The site on this bacterial DUF4258 domain-containing protein poses a mixed chemical problem. Acidic side chains lie close to nonpolar ones, on a surface built from loops, strands and part of a helix. A binder must cover the nonpolar groups while compensating the charges and backbone amides for the water it displaces.

The target sequence is: MTGGDALDEFAFSRHAREEIQRRNIAESEVVAVLRQPEQVVPGHGGLQVYQSRIPVQGKQFLLRLVVNDAVDPAVVVTVYRTSKIDKYWRSE

The starting binder is a nanobody (VHH): QVQLVESGGGLVQAGGSLRLSCAASGNISNFRRVGWYRQTPGSQRELVATIYAIRGRFAGNTNYVDSVKGRFTISGDNAKNTVYLQMSSLKPEDTAVYYCNLKQFSPTSLKSYNYWGQGTQVTVSS

Numbering is sequential along each chain and follows no antibody scheme. All structures and outcomes are computed rather than measured, so every effect on binding is a prediction. Each step makes one replacement in the best design so far, the incumbent, and is judged against it.

Step 1 makes L110I in the binder's CDR3, where Leu110 rests against target Val31 and shares a backbone hydrogen bond with target Glu9. The modelled interface deteriorates. No reliable pose emerges, but branching next to the backbone may suit this position less well than leucine's shape.

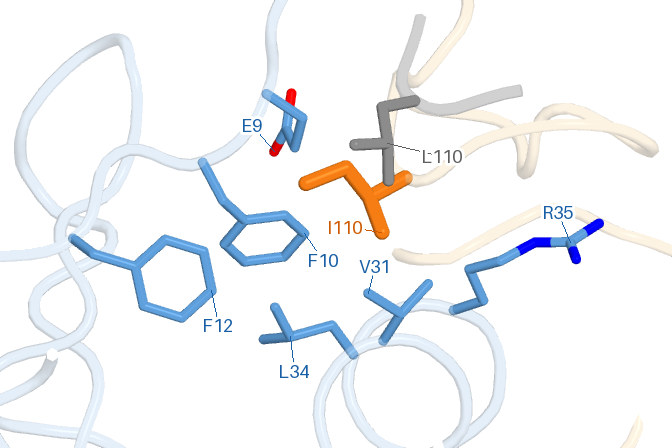
L110I is shown with target Glu9, Phe10, Phe12, Val31, Leu34 and Arg35, with the old side chain gray, the new one orange and target residues blue. Throughout, dashed lines are the polar contacts of just the one model drawn; a bond that most other predictions lack is treated as absent in the text.

Step 2, L110Y, puts an aromatic ring at the same contact with target Val31. The variant is inferior by the score, and its placement is uncertain. Tyrosine may be too bulky or too polar for the space leucine occupies.

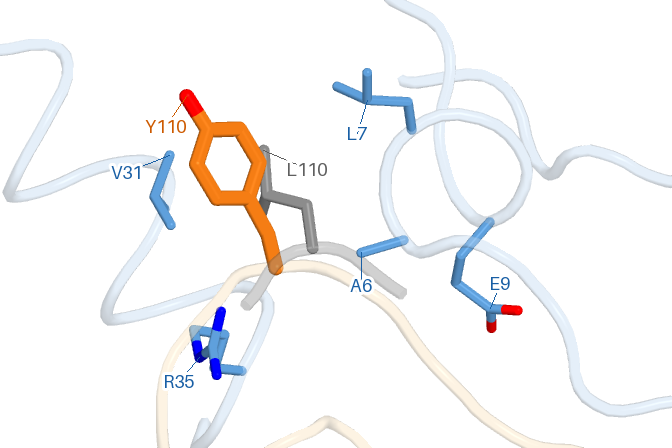
L110Y is shown with target Ala6, Leu7, Glu9, Val31 and Arg35.

In step 3, L110G removes the side chain that meets target Val31. The modelled interface deteriorates, with no dependable pose. Glycine can still form backbone hydrogen bonds, so lost packing or added flexibility is the likelier cost.

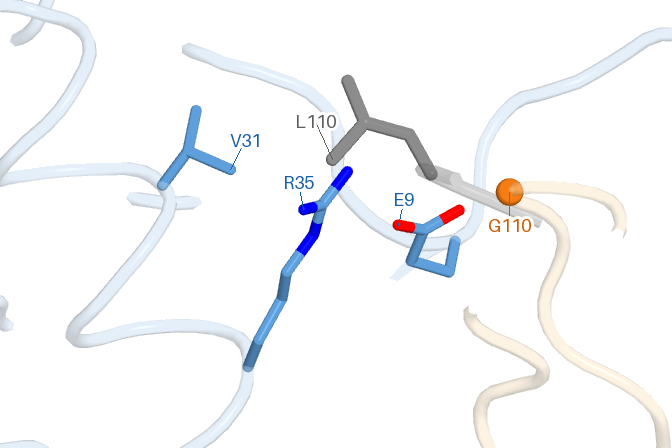
L110G is laid onto the incumbent's pose beside target Glu9, Val31 and Arg35.

Step 4 makes R32Y in CDR1, where Arg32 lies against target Tyr50. By the score, the result is inferior. Its contacts cannot be assigned with confidence, though losing a positive charge plausibly matters on so acidic a surface.

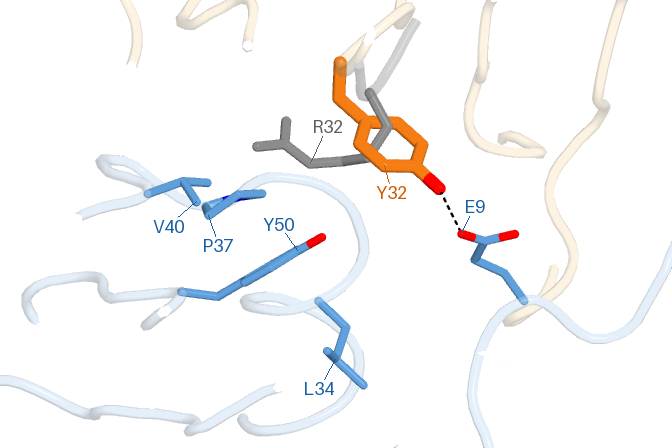
R32Y is shown with target Glu9, Leu34, Pro37, Val40 and Tyr50.

Step 5, S109Q, lengthens a CDR3 residue whose backbone hydrogen-bonds to target Arg35. The modelled interface deteriorates and the pose is unresolved. A larger side chain may disturb the loop shape that presents this backbone.

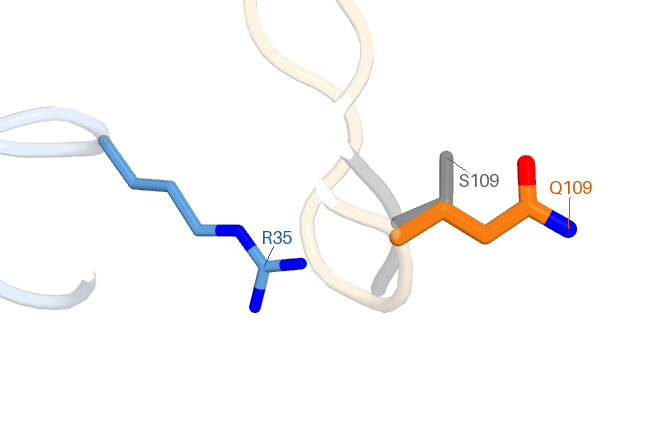
S109Q is shown with target Arg35.

Step 6, L110V, shortens the leucine that touches target Val31. This variant scores as inferior and cannot be placed reliably. Taken with isoleucine, valine suggests that nonpolar character is insufficient without leucine's reach and shape.

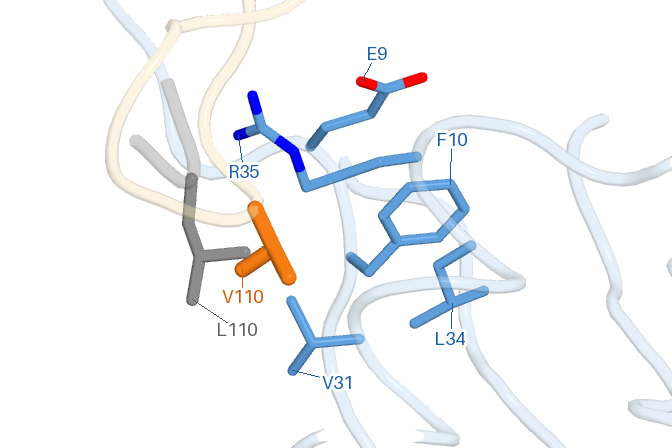
L110V is shown with target Glu9, Phe10, Val31, Leu34 and Arg35.

In step 7, F105K replaces a CDR3 ring that lies against target Glu9. The modelled interface deteriorates, leaving no trustworthy pose. Lysine could in principle pair with the glutamate, but that apparently does not make up for the ring's packing surface.

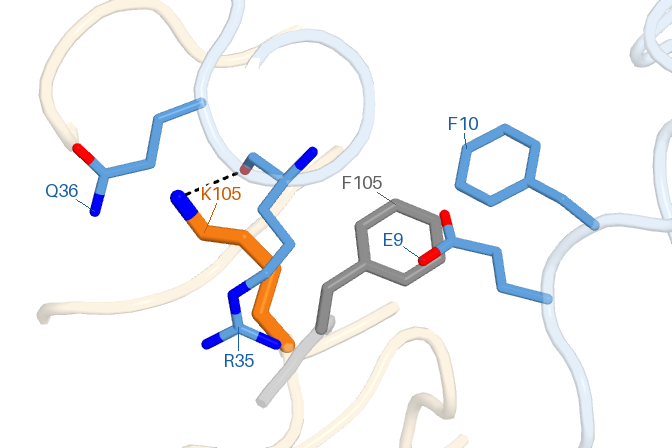
F105K is shown with target Glu9, Phe10, Arg35 and Gln36.

Step 8, F105E, brings the opposite charge to the same contact with target Glu9. The design is inferior by the score, and its contacts are uncertain. Repulsion may contribute, but since both charges lose, removal of the nonpolar ring is the simpler explanation.

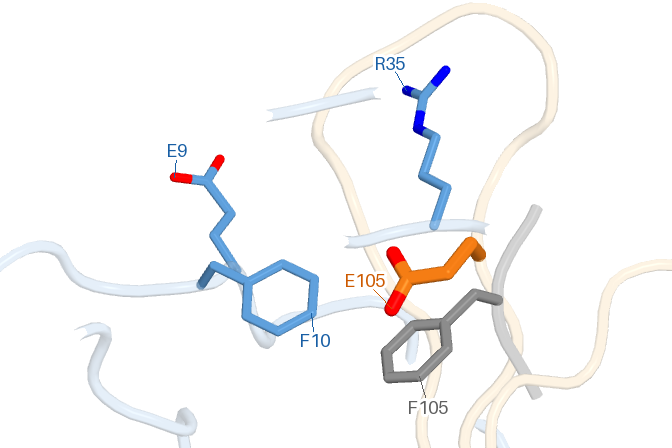
F105E is shown with target Glu9, Phe10 and Arg35.

Step 9, Y115F, takes the hydroxyl from a CDR3 tyrosine with no persistent target contact. The modelled interface deteriorates. No pose is well defined, and the contacts do not explain the loss. The starting design remains the incumbent.

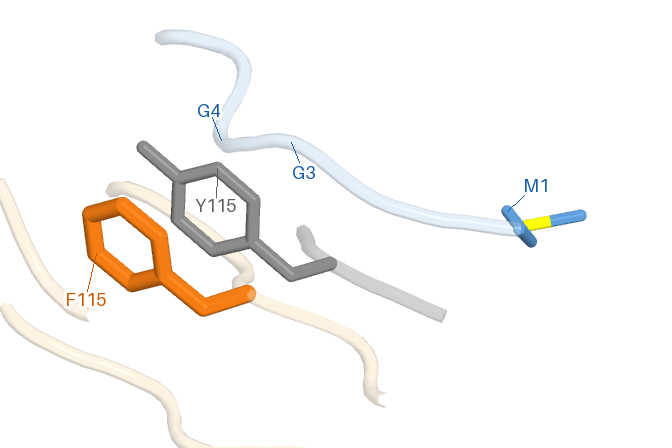
Y115F is shown with target Met1, Gly3 and Gly4.

Step 10, S112T, adds a methyl group to a CDR3 serine that rests against target Glu9. The modelled interface improves greatly, and the replacement is carried forward. Thr112 keeps that packing and adds a hydrogen bond to Glu9 and a backbone-to-backbone bond with target Leu7. Binder Arg32 and Lys103 now pack against Glu9, and Arg32 gains a salt bridge to target Asp69. Binder Arg33 loses its bond to the Asp69 backbone, and binder Tyr52 leaves target Gln48. Threonine favors an extended backbone, which may align CDR3 with the target's N-terminal segment.

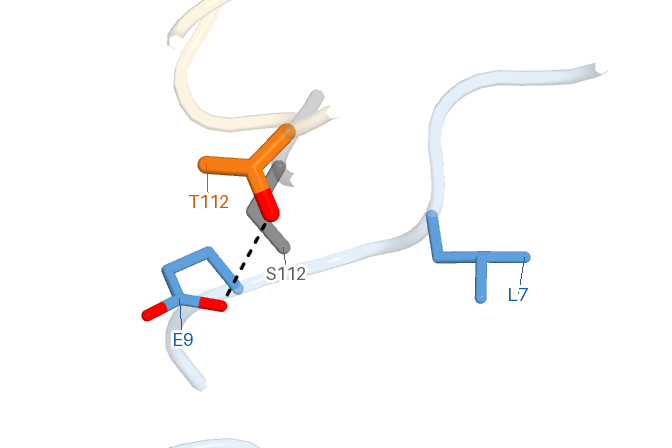
S112T is shown with target Leu7 and Glu9.

Step 11 applies Q104A to the new incumbent, trimming a CDR3 residue with no lasting target contact. The variant is far inferior by the score. Ala104 makes no steady contact either, but the pose shifts: binder Arg32 gives up target Glu9 and Phe10 for target Pro37 and the backbones of Leu34 and Arg35. Gln104 may therefore support the interface indirectly, by shaping the binder's loops.

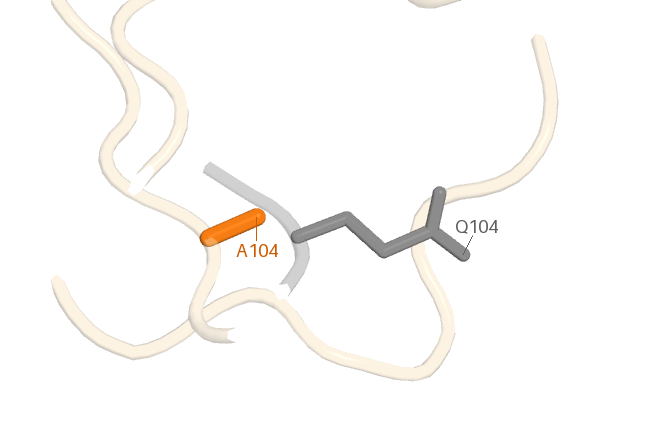
Q104A is shown with no target residue near enough to be drawn.

Step 12 makes R55F in CDR2, where Arg55 forms a salt bridge with target Glu38. The modelled interface deteriorates sharply, and no reliable pose is found. Phenylalanine cannot pair with a carboxylate, which may account for part of the loss.

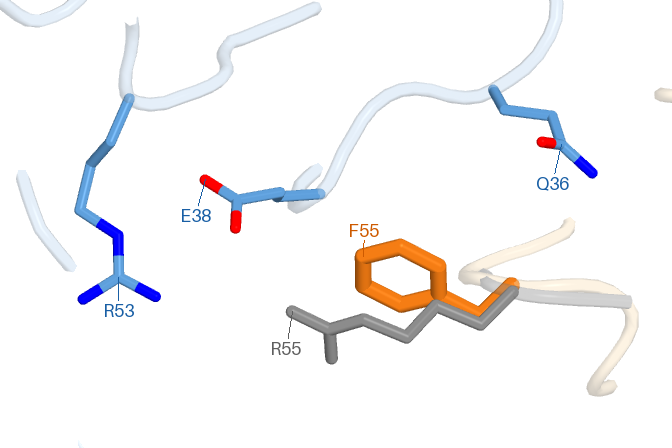
R55F is shown with target Gln36, Glu38 and Arg53.

In step 13, T108I alters a CDR3 threonine that only grazes target Arg35. The score rates the variant as far inferior, and its placement is unclear. So slight a contact does not explain this; the loop itself may need a small or polar residue here.

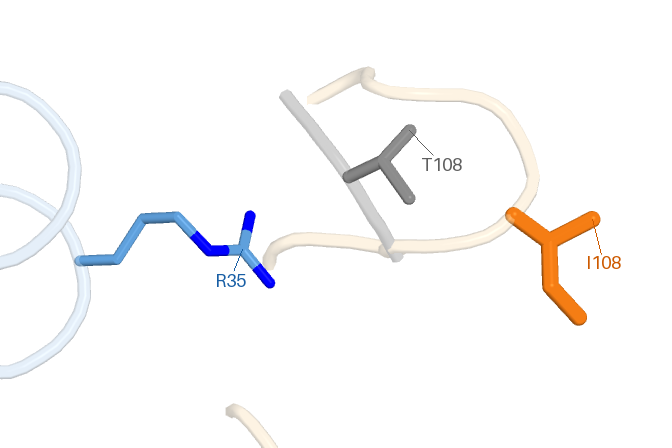
T108I is laid onto the incumbent's pose beside target Arg35.

Step 14, Y113F, removes the hydroxyl from a CDR3 ring lying against target Asp5 and Ala6. The modelled interface improves, making S112T+Y113F the incumbent. Phe113 keeps the same partners. Elsewhere, binder Arg33 gains a salt bridge to target Asp72 and binder Phe105 packs against target Glu9, while binder Tyr52 loses a hydrogen bond to target Asp69. The ring appears sufficient locally, and the benefit may come from these more distant adjustments.

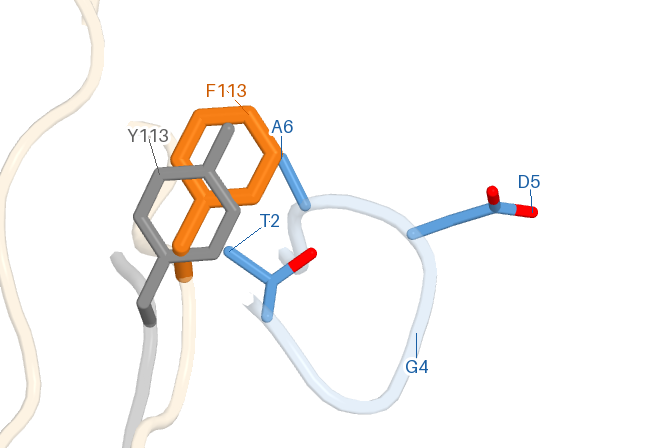
Y113F is shown with target Thr2, Gly4, Asp5 and Ala6.

Step 15 makes L110D. In this incumbent, Leu110 keeps its backbone bond to target Glu9 and sits among target Phe10, Phe12, Val31, Leu34 and Arg35. The modelled interface deteriorates severely, without a credible pose. Burying a carboxylate in this largely nonpolar pocket is probably costly, even with an arginine nearby.

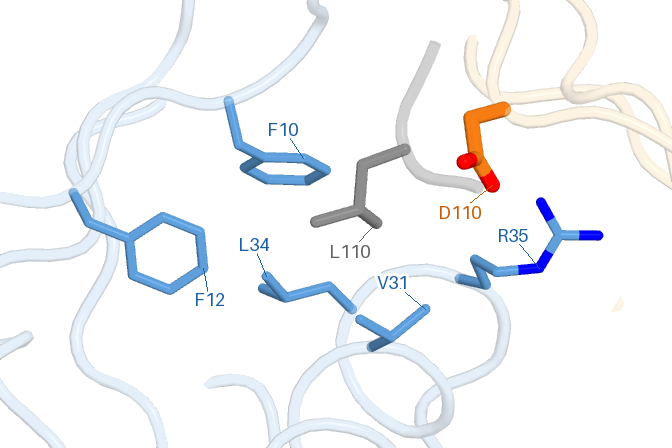
L110D is laid onto the incumbent's pose among target Phe10, Phe12, Val31, Leu34 and Arg35.

Step 16, S109Y, places a large ring on the residue whose backbone bonds to target Arg35. The result is far inferior by the score. Its contacts are undetermined, but as with glutamine, added bulk may distort the loop.

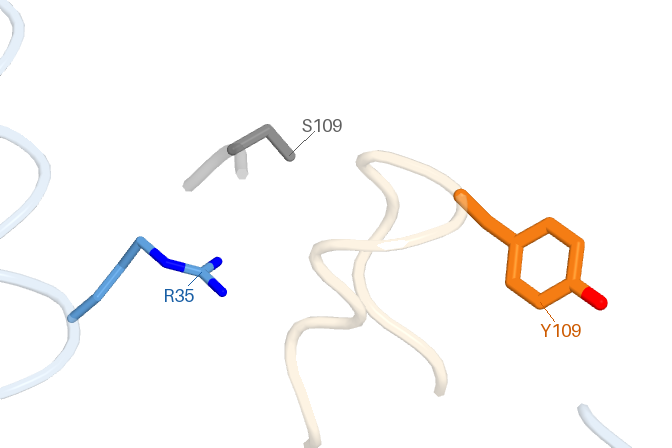
S109Y is laid onto the incumbent's pose beside target Arg35.

Step 17, S109H, puts a smaller, polar ring at that same backbone contact with target Arg35. The modelled interface deteriorates markedly, and the pose is unsettled. Glutamine, tyrosine and histidine can all form hydrogen bonds, so serine's advantage probably lies in its size.

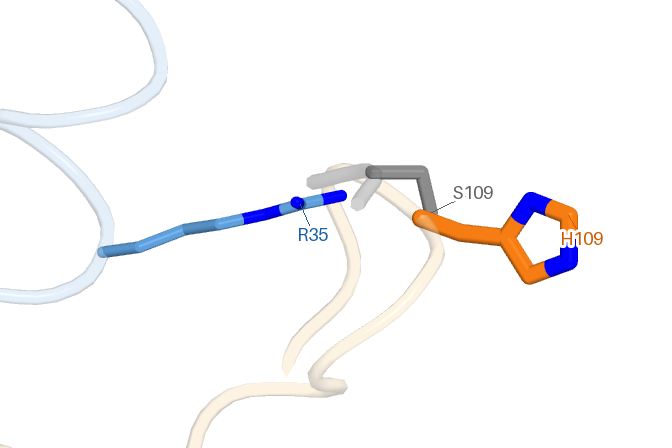
S109H is shown with target Arg35.

Step 18, R55K, keeps the charge of an arginine that now only brushes target Gln36, Pro37 and Glu38. By the score, the variant is far inferior. Lys55 retains just a glancing contact with Gln36, and the pose shifts. Binder Arg33 trades its salt bridge with target Asp72 for a bond to the Asp69 backbone, and binder Tyr52 gains packing against target Val40 and Gln48. Target Glu9 loses both its packing with binder Phe105 and its backbone bond with binder Leu110. Since lysine and phenylalanine both lose, arginine's reach or guanidinium group may help set the binder's orientation, although its faint contacts leave this uncertain.

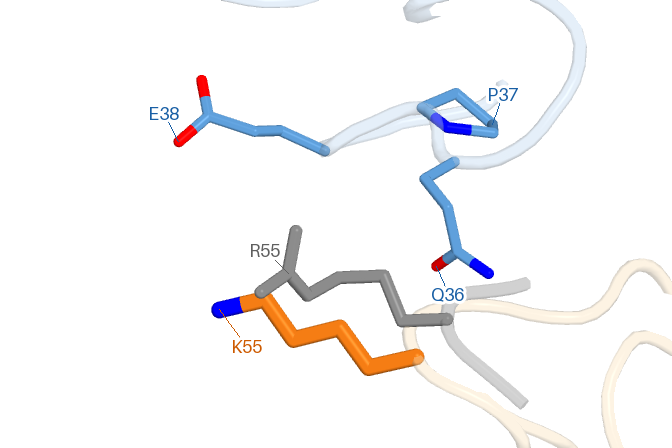
R55K is shown with target Gln36, Pro37 and Glu38.

The best design overall is S112T+Y113F, which is far superior to the start by the score and has a confidently predicted interface. Its sequence is: QVQLVESGGGLVQAGGSLRLSCAASGNISNFRRVGWYRQTPGSQRELVATIYAIRGRFAGNTNYVDSVKGRFTISGDNAKNTVYLQMSSLKPEDTAVYYCNLKQFSPTSLKTFNYWGQGTQVTVSS

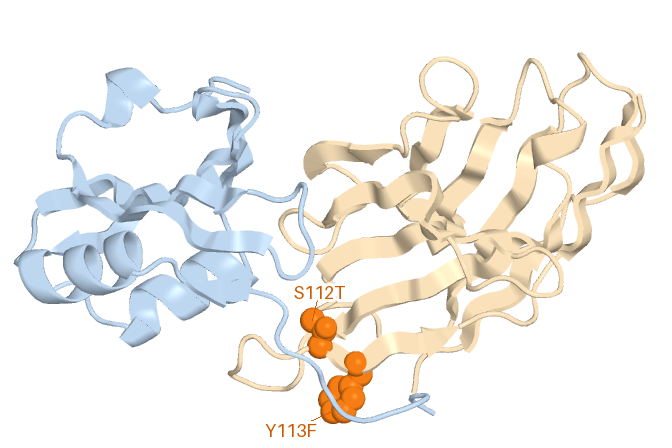
The whole S112T+Y113F complex is shown with the target pale blue, the binder pale orange and the replaced side chains as orange spheres.

The predictions favor a binder whose CDR3 runs along the target's N-terminal segment, with the backbones of binder Leu110, Thr112 and Asn114 bonded to those of target Glu9, Leu7 and Gly3. Binder position 110 prefers leucine to every alternative tried for the pocket around target Phe10, Phe12, Val31 and Leu34. Nearby in the binder, the favored choices are threonine at 112, a small serine at 109 and phenylalanine rings at 105 and 113. Around this core, binder Arg32, Arg33 and Lys103 supply positive charge to the acidic patch of target Glu9, Asp69 and Asp72.

The predictions disfavor charge at binder position 105, bulk at 109, a reshaped or acidic side chain at 110 and tyrosine at 32. They also favor keeping binder Arg55, Gln104, Thr108 and Tyr115, where even a conservative replacement, or one with little direct target contact, can worsen the modelled interface.